Designing an antibody against a bacterial DUF4440 domain-containing protein

This site poses a mixed chemical problem. A binder must cover aromatic side chains on a helix and nearby strands while also satisfying loops rich in charge, glycine and proline.

The target is a DUF4440 domain-containing protein: MSTKHHTEKLNPDLDPGLLKAHKAYEAAINSNDTEQVMAMYDKDAEILQPDGPIVTGLDNIRQWVADYFGAYHTHWTKIPTKNFVFGDFGFDEGIDTAVDTPRDGGKPIHWDCKGILVYKRQENGEWRIFRDIWNNTTPPKEGD

The starting antibody Fv: VH: EVQLQQSGPELVKPGASVKISCKASGYISKFEISNWMKQSPEKSLEWIGEIHLLFRRRTDNQKFKAKATLTVDKSSSTAYMQLKSLTSEDSAVYYCARGSPRYWGQGTSVTVSS VL: DIVLTQSPASLAVSLGQRATISCRASESLIEEGLTLLQWYQQKPGQPPKVLIYAASKLASGVPARFSGSGSGTDFSLNIHPVEEDDIAMYFCQQLESDDWTFGGGTKLEIK

This is the structural model for those sequences.
């Protein structure tokens, strides 16, 4: 039985398939349309949000996404920095900025994040999101 | 139809601390912001700061940064504001609000007297 | 801090007429295409209630006789026609800077 390590290095150029999926996810989020975002997920996807519980199951993810778009009109800029493919999984490290504009007034909320998208290759060759994890790049403001 | 319930009035001595709670009845999106305001006896309004209910990111008015601490209890989505080192200038009605801001609590009167 | 100057400090208006309340900001309130100014009504013994956001957008449940206008640094709240229910204090608020500020308020009375 082989215990081979996966030593495949990230190509200096980002993988085109993962780039396509990355851009599709960014466009889906920026549509502010729950069903466009839901089309990007693998059936076993999870959202690993900062400071909250993991969101498991497509019905729960749909509700999470719908609640988010219900509260805000959002615009995300998602910049892939490194990616690589390992078998049927793609790893897509990136930095993100976002502006969440409240729908009923108030100041836009700015986010500065980093994270990893894990994609799972589907039988038709498409990449869908299997895990989405992120956290803040900017340290929390000091309080008392 | 969301209602915010704040803790009751506080009568305290100078130098004390108080902690005001703010809890929603009914559904509040976990993506909402908890805001806090001070209204002095002459009816001027001052924004104290905000805290995101889910991600707990704070934005504080610099004037109140040393005076007020904002927190959220994850399990109940109850927001708190602690005021410390109270003086007579801190005597006011304090409001919490949710949304941006749309839903306001009933206010909590804080009276600091010797 | 951005200073908001409201005028007048008080006004008396006959029923059915127009009330106009001014708010002037010491700096532009535009951020990313939004004008970050809100108007509030506060009746005696009650918390403030948002009337207008983004300088001119009517908040949910607010009667159409309230309207907001202006951009940059000069803003107005209009009430027309004025009704008895409009007796209140009115405040503007800026949300452009990290240290949000309110105007000093304007008292509306019925003459």
């Amino acid at each position: 039985m082989s215990t081979k390590h996966h030593t495949e290095k990230l190509n200096p150029d980002l993988d085109p398939g993962l780039l396509k999926a990355h851009k599709a996810y960014e466009a889906a989020i920026n549509s502010n349309d729950t069903e466009q975002v839901m089309a990007m997920y693998d059936k076993d996807a999870e959202i690993l949000q900062p400071d909250g519980p993991i969101v498991t199951g497509l019905d729960n993810i749909r509700q999470w996404v719908a609640d988010y778009f219900g509260a805000y009109h959002t615009h995300w800029t998602k910049i892939p920095t490194k990616n690589f493919v390992f078998g049927d999984f793609g790893f897509d490290e990136g930095i993100d900025t976002a502006v969440d504009t409240p729908r009923d007034g108030g100041k836009p909320i700015h986010w500065d994040c980093k994270g990893i998208l894990v994609y799972k290759r589907q039988e038709n060759g498409e990449w869908r999101i299997f895990r989405d994890i992120w956290n803040n790049t900017t340290p929390p403001k000091e309080g008392d | 139809e969301v209602q915010l319930q704040q803790s009751g009035p506080e009568l305290v001595k100078p130098g004390a601390s108080v902690k005001i709670s703010c809890k929603a009845s009914g559904y509040i999106s976990k993506f909402e912001i908890s805001n806090w305001m001070k209204q002095s006896p002459e009816k001027s309004l001052e924004w104290i700061g905000e805290i995101h209910l889910l991600f707990r990111r704070r934005t504080d008015n610099q004037k109140f940064k040393a005076k007020a601490t904002l927190t959220v209890d994850k399990s109940s989505s109850t927001a708190y504001m602690q005021l410390k080192s109270l003086t007579s200038e801190d005597s006011a009605v304090y409001y919490c609000a949710r949304g941006s801001p749309r839903y306001w609590g009933q206010g909590t009167s804080v009276t600091v007297s010797s | 801090d951005i200073v908001l100057t409201q005028s007048p400090a008080s006004l008396a208006v006959s029923l059915g007429q127009r009330a106009t309340i001014s708010c002037r900001a010491s700096e532009s309130l535009i951020e990313e295409g939004l004008t970050l100014l809100q108007w509030y009504q506060q009746k005696p013994g009650q918390p403030p209630k948002v009337l207008i956001y983004a300088a001119s957008k009517l908040a949910s449940g607010v009667p159409a006789r309230f309207s907001g206008s202006g951009s940059g640094t000069d803003f107005s709240l209009n009430i027309h026609p004025v009704e008895e229910d409009d007796i209140a204090m009115y405040f503007c608020q800026q949300l452009e800077s990290d240290d949000w500020t309110f105007g000093g308020g304007t008292k509306l009375e019925i003459k």

H: and L: mark the binder's heavy and light chains, each numbered sequentially; unprefixed residues belong to the target. All structures and outcomes here are computed, not measured, and real binding may differ. Each trial edits the incumbent, the best design so far.

Trial 1. L:E31→Y replaces a CDR-L1 glutamate that hydrogen-bonds to H110. Next to the incumbent, this variant is predicted to bind better, and the edit is kept. The tyrosine lies against K107 and P108, while neighbouring L:E32 takes over the bond to H110. The ring probably helps by covering proline and the lysine's hydrocarbon stem without leaving H110 unpaired, though contacts elsewhere also shift.

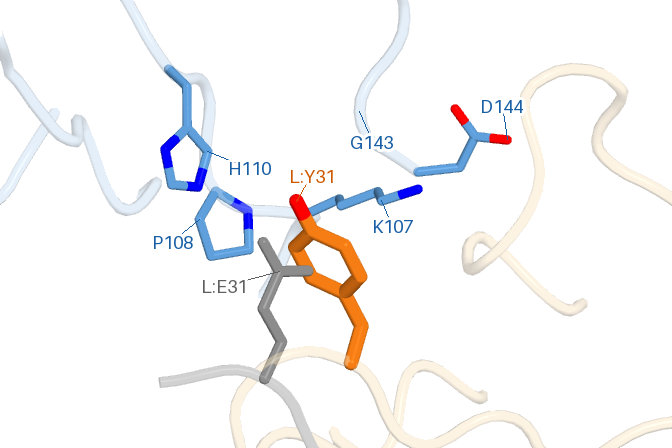
L:E31→Y near K107, P108 and H110, with the old side chain gray, the new one orange and target residues blue. In every panel, a dashed line is a polar contact in that particular model; only those that persist from model to model count as bonds in the text.

Trial 2. H:L54→Y changes a CDR-H2 leucine that only grazes Q49, D51 and G52. Predicted affinity stays flat, so leucine remains. The tyrosine hydrogen-bonds to Q49 and rests on Q49, G52 and P53. Packing lost elsewhere, at Y72 and W111, may cancel these gains.

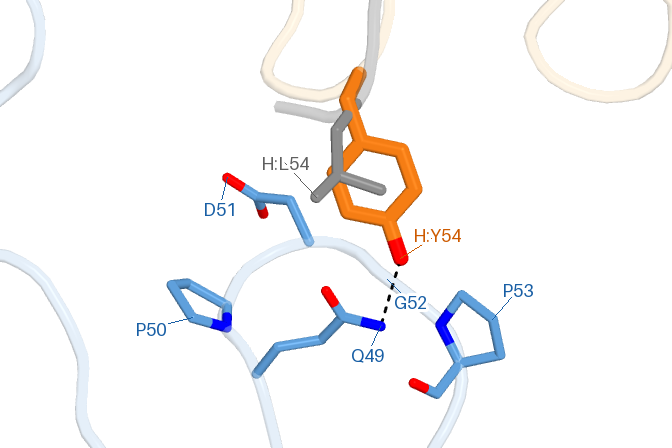
H:L54→Y with Q49, G52 and P53.

Trial 3. H:S100→G removes a CDR-H3 side chain where serine bonds to D104 through both hydroxyl and backbone. The modelled tightness of binding is unchanged, and the incumbent stands. Glycine makes no lasting contact, but H:P101 now meets D104 and H:R102 forms a salt bridge with it. The neighbours appear to compensate.

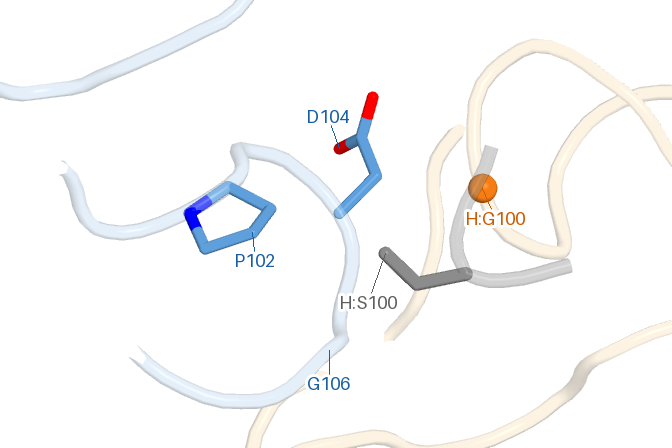
H:S100→G with P102, D104 and G106.

Trial 4. H:F31→Y adds a hydroxyl to a CDR-H1 ring that nestles against W64, D67, Y68 and Y72, with a backbone hydrogen bond to Y72. The variant is expected to bind worse than the incumbent and is dropped. Tyrosine keeps the packing and hydrogen-bonds to W64, but loses the backbone bond. Burying a hydroxyl among these aromatics may cost more than it returns.

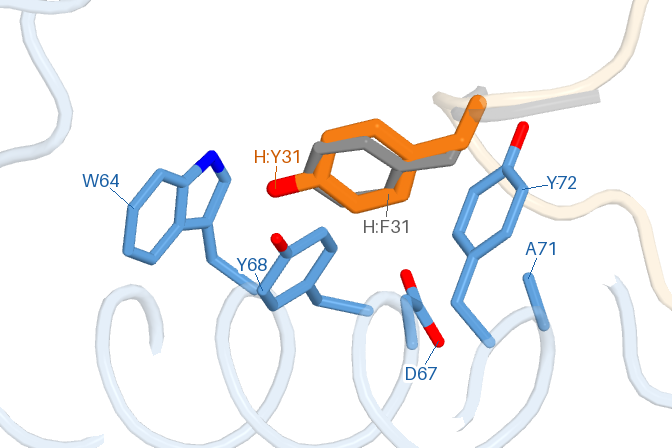
H:F31→Y with W64, D67, Y68 and Y72.

Trial 5. L:L36→Y enlarges a CDR-L1 leucine that rests on K107. Predicted affinity goes down, so leucine stays. The ring reaches G106 as well as K107, but the binder loses contacts from L:E32 to H110, L:L34 to P108 and L:Y53 to D104. Its bulk probably disturbs the fit along this loop.

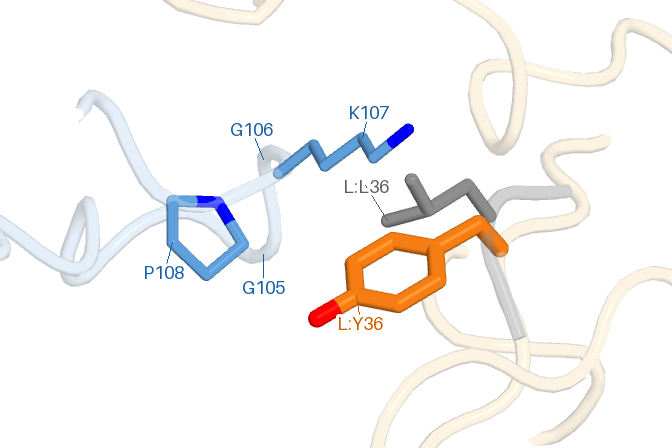
L:L36→Y with G106, K107 and P108.

Trial 6. L:D98→N neutralizes a CDR-L3 aspartate that has no persistent target contact in the incumbent. The sequence is computed to bind about as tightly as before and is set aside. Asparagine merely brushes K107 and K141, suggesting that the charge contributes little at this stage.

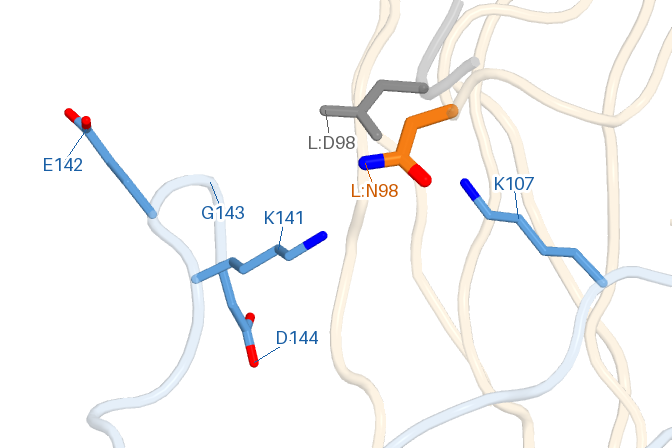
L:D98→N with K107 and K141.

Trial 7. H:S29→N alters a CDR-H1 serine that hydrogen-bonds to the backbone of D67. Compared with the incumbent, the variant is predicted to bind far better, and it is carried forward. Asparagine keeps that bond and also packs against D67. New hydrogen bonds join H:Y27 to Q63 and H:R56 to the D51 backbone. The larger amide plausibly seats the loop more snugly on the helix.

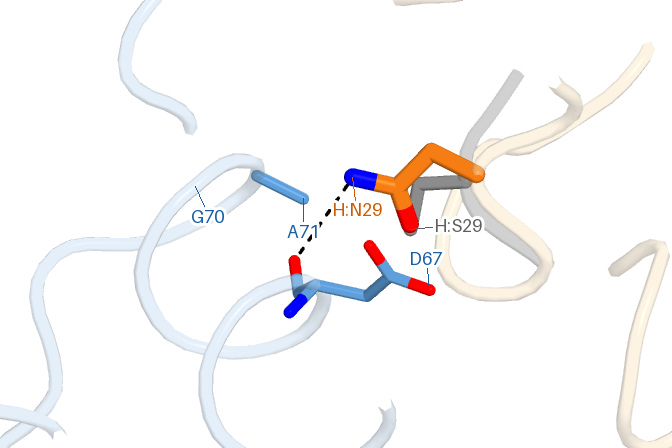
H:S29→N with D67, G70 and A71.

Trial 8. H:R57→Y replaces a CDR-H2 arginine that forms a salt bridge with D51 and leans on P140. Expected affinity is level, and arginine is retained. Tyrosine hydrogen-bonds to D51 and N136 and touches W111 and P140, while H:F55 loses contact with W111. This looks like an even exchange.

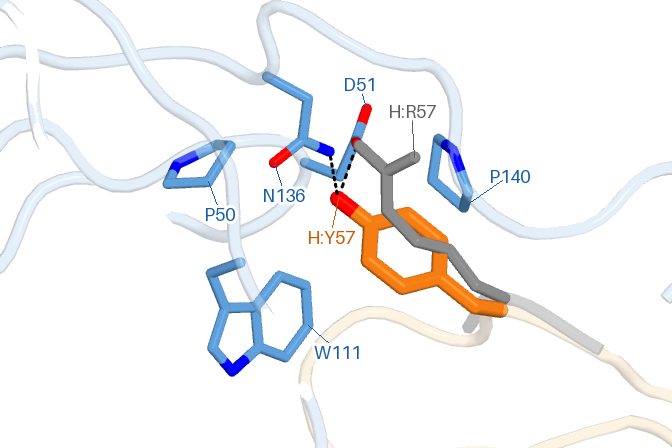
H:R57→Y with D51, W111, N136 and P140.

Trial 9. H:F55→M swaps a CDR-H2 ring lying against Q49, P50 and W111 for a flexible nonpolar chain. The new sequence is predicted to bind more tightly and becomes the incumbent. Methionine still covers P50 and W111, and touches D51 instead of Q49. H:R56 settles against D51 and P140, although H:Y27 loses its bond to Q63. Flexibility may let this loop fit more closely.

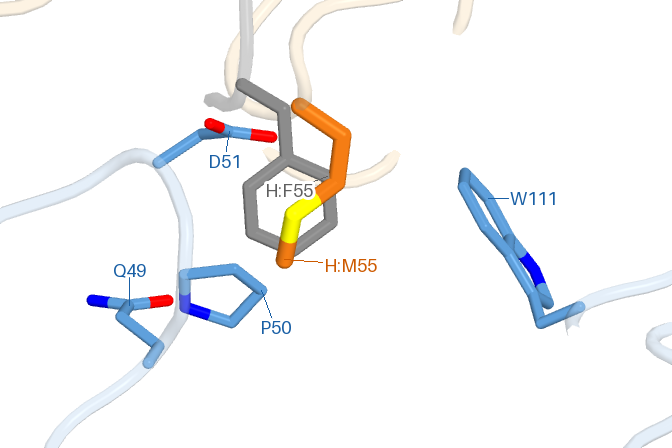
H:F55→M with Q49, P50, D51 and W111.

Trial 10. H:L54→F edits the leucine that skims Q49, D51 and G52. Variant and incumbent bind about equally well in the prediction, so leucine stays. The ring only brushes G52 and P53. H:K30 gains contact with D67, while H:M55 loses P50 and W111. With neither aromatic helping, this position seems peripheral.

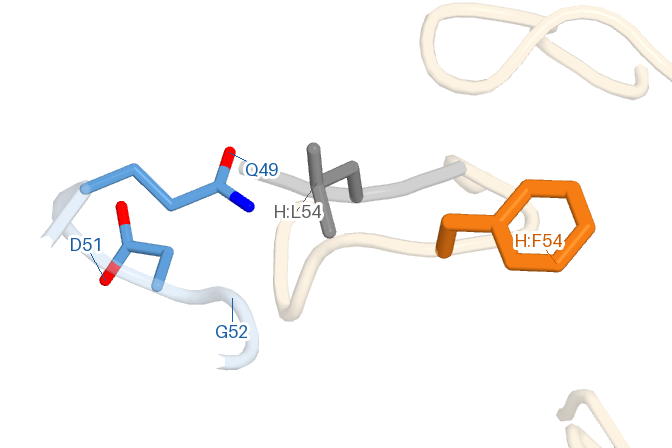
H:L54→F with Q49, D51 and G52.

Trial 11. H:T59→Q lengthens a CDR-H2 residue that rests against K141. Computed affinity holds steady, and the edit is not kept. Glutamine hydrogen-bonds to K141, but the H:R56 salt bridge to E142 and the H:R58 backbone bond to K141 disappear. The new bond may simply offset these losses.

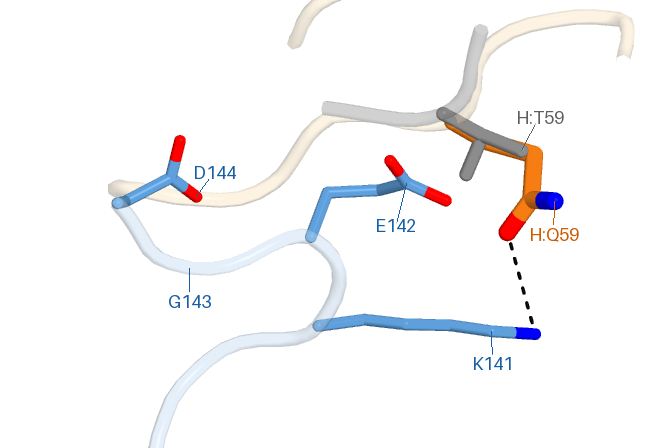
H:T59→Q with K141 and E142.

Trial 12. L:S97→G trims a CDR-L3 serine that makes only glancing contact with K107. The sequence is expected to bind with much the same tightness, leaving the incumbent in place. Glycine is equally marginal. Elsewhere, contacts form with I109, H110 and W111, while bonds to D104 and K107 break. The serine side chain appears dispensable.

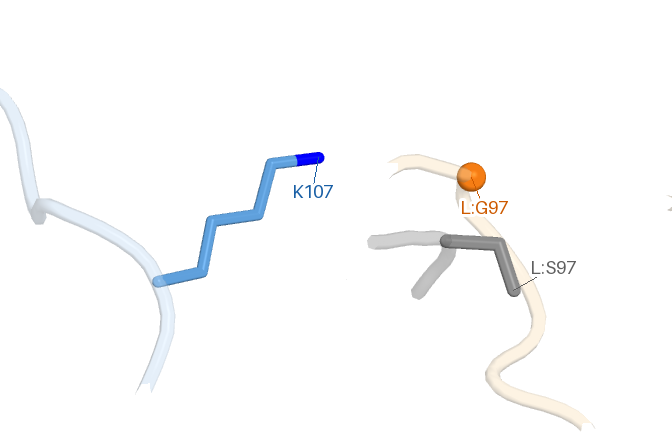
L:S97→G with K107.

Trial 13. H:F31→Y is tried on the present incumbent, where phenylalanine still contacts W64, D67, Y68 and Y72. This variant is predicted to bind far worse and is discarded. Tyrosine keeps the backbone bond to Y72 this time, but loses W64 and D67, and CDR-H2 gives up contacts to P50, D51 and E142. The backbone bond therefore cannot explain both trials; a poorly accommodated hydroxyl could.

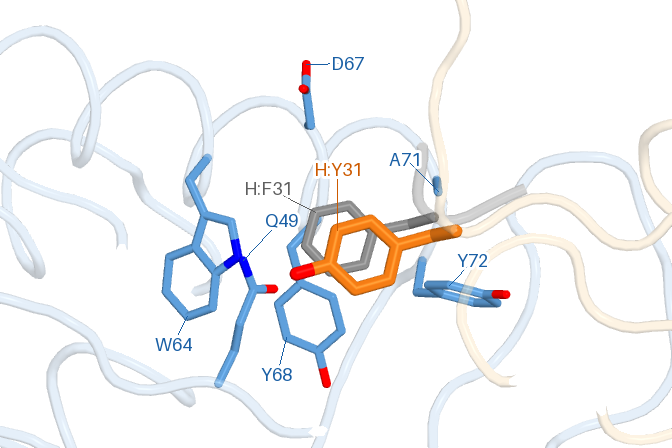
H:F31→Y with W64, D67, Y68 and Y72.

Trial 14. H:S100→A removes the hydroxyl from the serine bonded to D104. Predicted affinity is essentially unmoved, so serine remains. Alanine sits against P102 and G105 and bonds backbone to backbone with G106, while H:R102 again pairs with D104. As with glycine, other contacts seem to stand in for the hydroxyl.

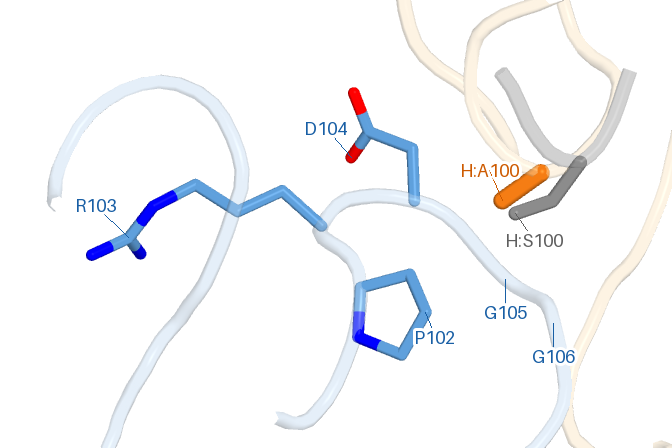
H:S100→A with P102, D104, G105 and G106.

The best design carries L:E31→Y, H:S29→N and H:F55→M, and is predicted to bind far better than the start.

Its sequence: VH: EVQLQQSGPELVKPGASVKISCKASGYINKFEISNWMKQSPEKSLEWIGEIHLLMRRRTDNQKFKAKATLTVDKSSSTAYMQLKSLTSEDSAVYYCARGSPRYWGQGTSVTVSS VL: DIVLTQSPASLAVSLGQRATISCRASESLIYEGLTLLQWYQQKPGQPPKVLIYAASKLASGVPARFSGSGSGTDFSLNIHPVEEDDIAMYFCQQLESDDWTFGGGTKLEIK

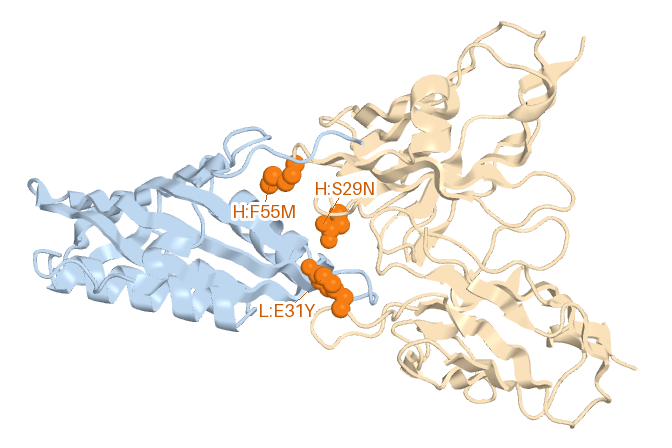
The final complex, with the target pale blue, the binder pale orange and side chains that differ from the start as orange spheres.

What does this target want? On the helix side, the predictions favor phenylalanine at H:31 against W64, Y68 and Y72, and asparagine at H:29 to bond and pack with D67. They favor flexible, nonpolar methionine at H:55 over P50 and W111. Along K107 and P108, they favor tyrosine at L:31 and the smaller leucine at L:36. Polar partners complete the modelled interface, including H:K30 with D67, H:R56 with E142 and L:E32 with H110, though these positions are never varied.

The edits tried at H:54, H:57, H:59, H:100, L:97 and L:98 make little predicted difference. The models argue against tyrosine at H:31 or L:36, and against valuing a new hydrogen bond without checking what the rest of the interface gives up.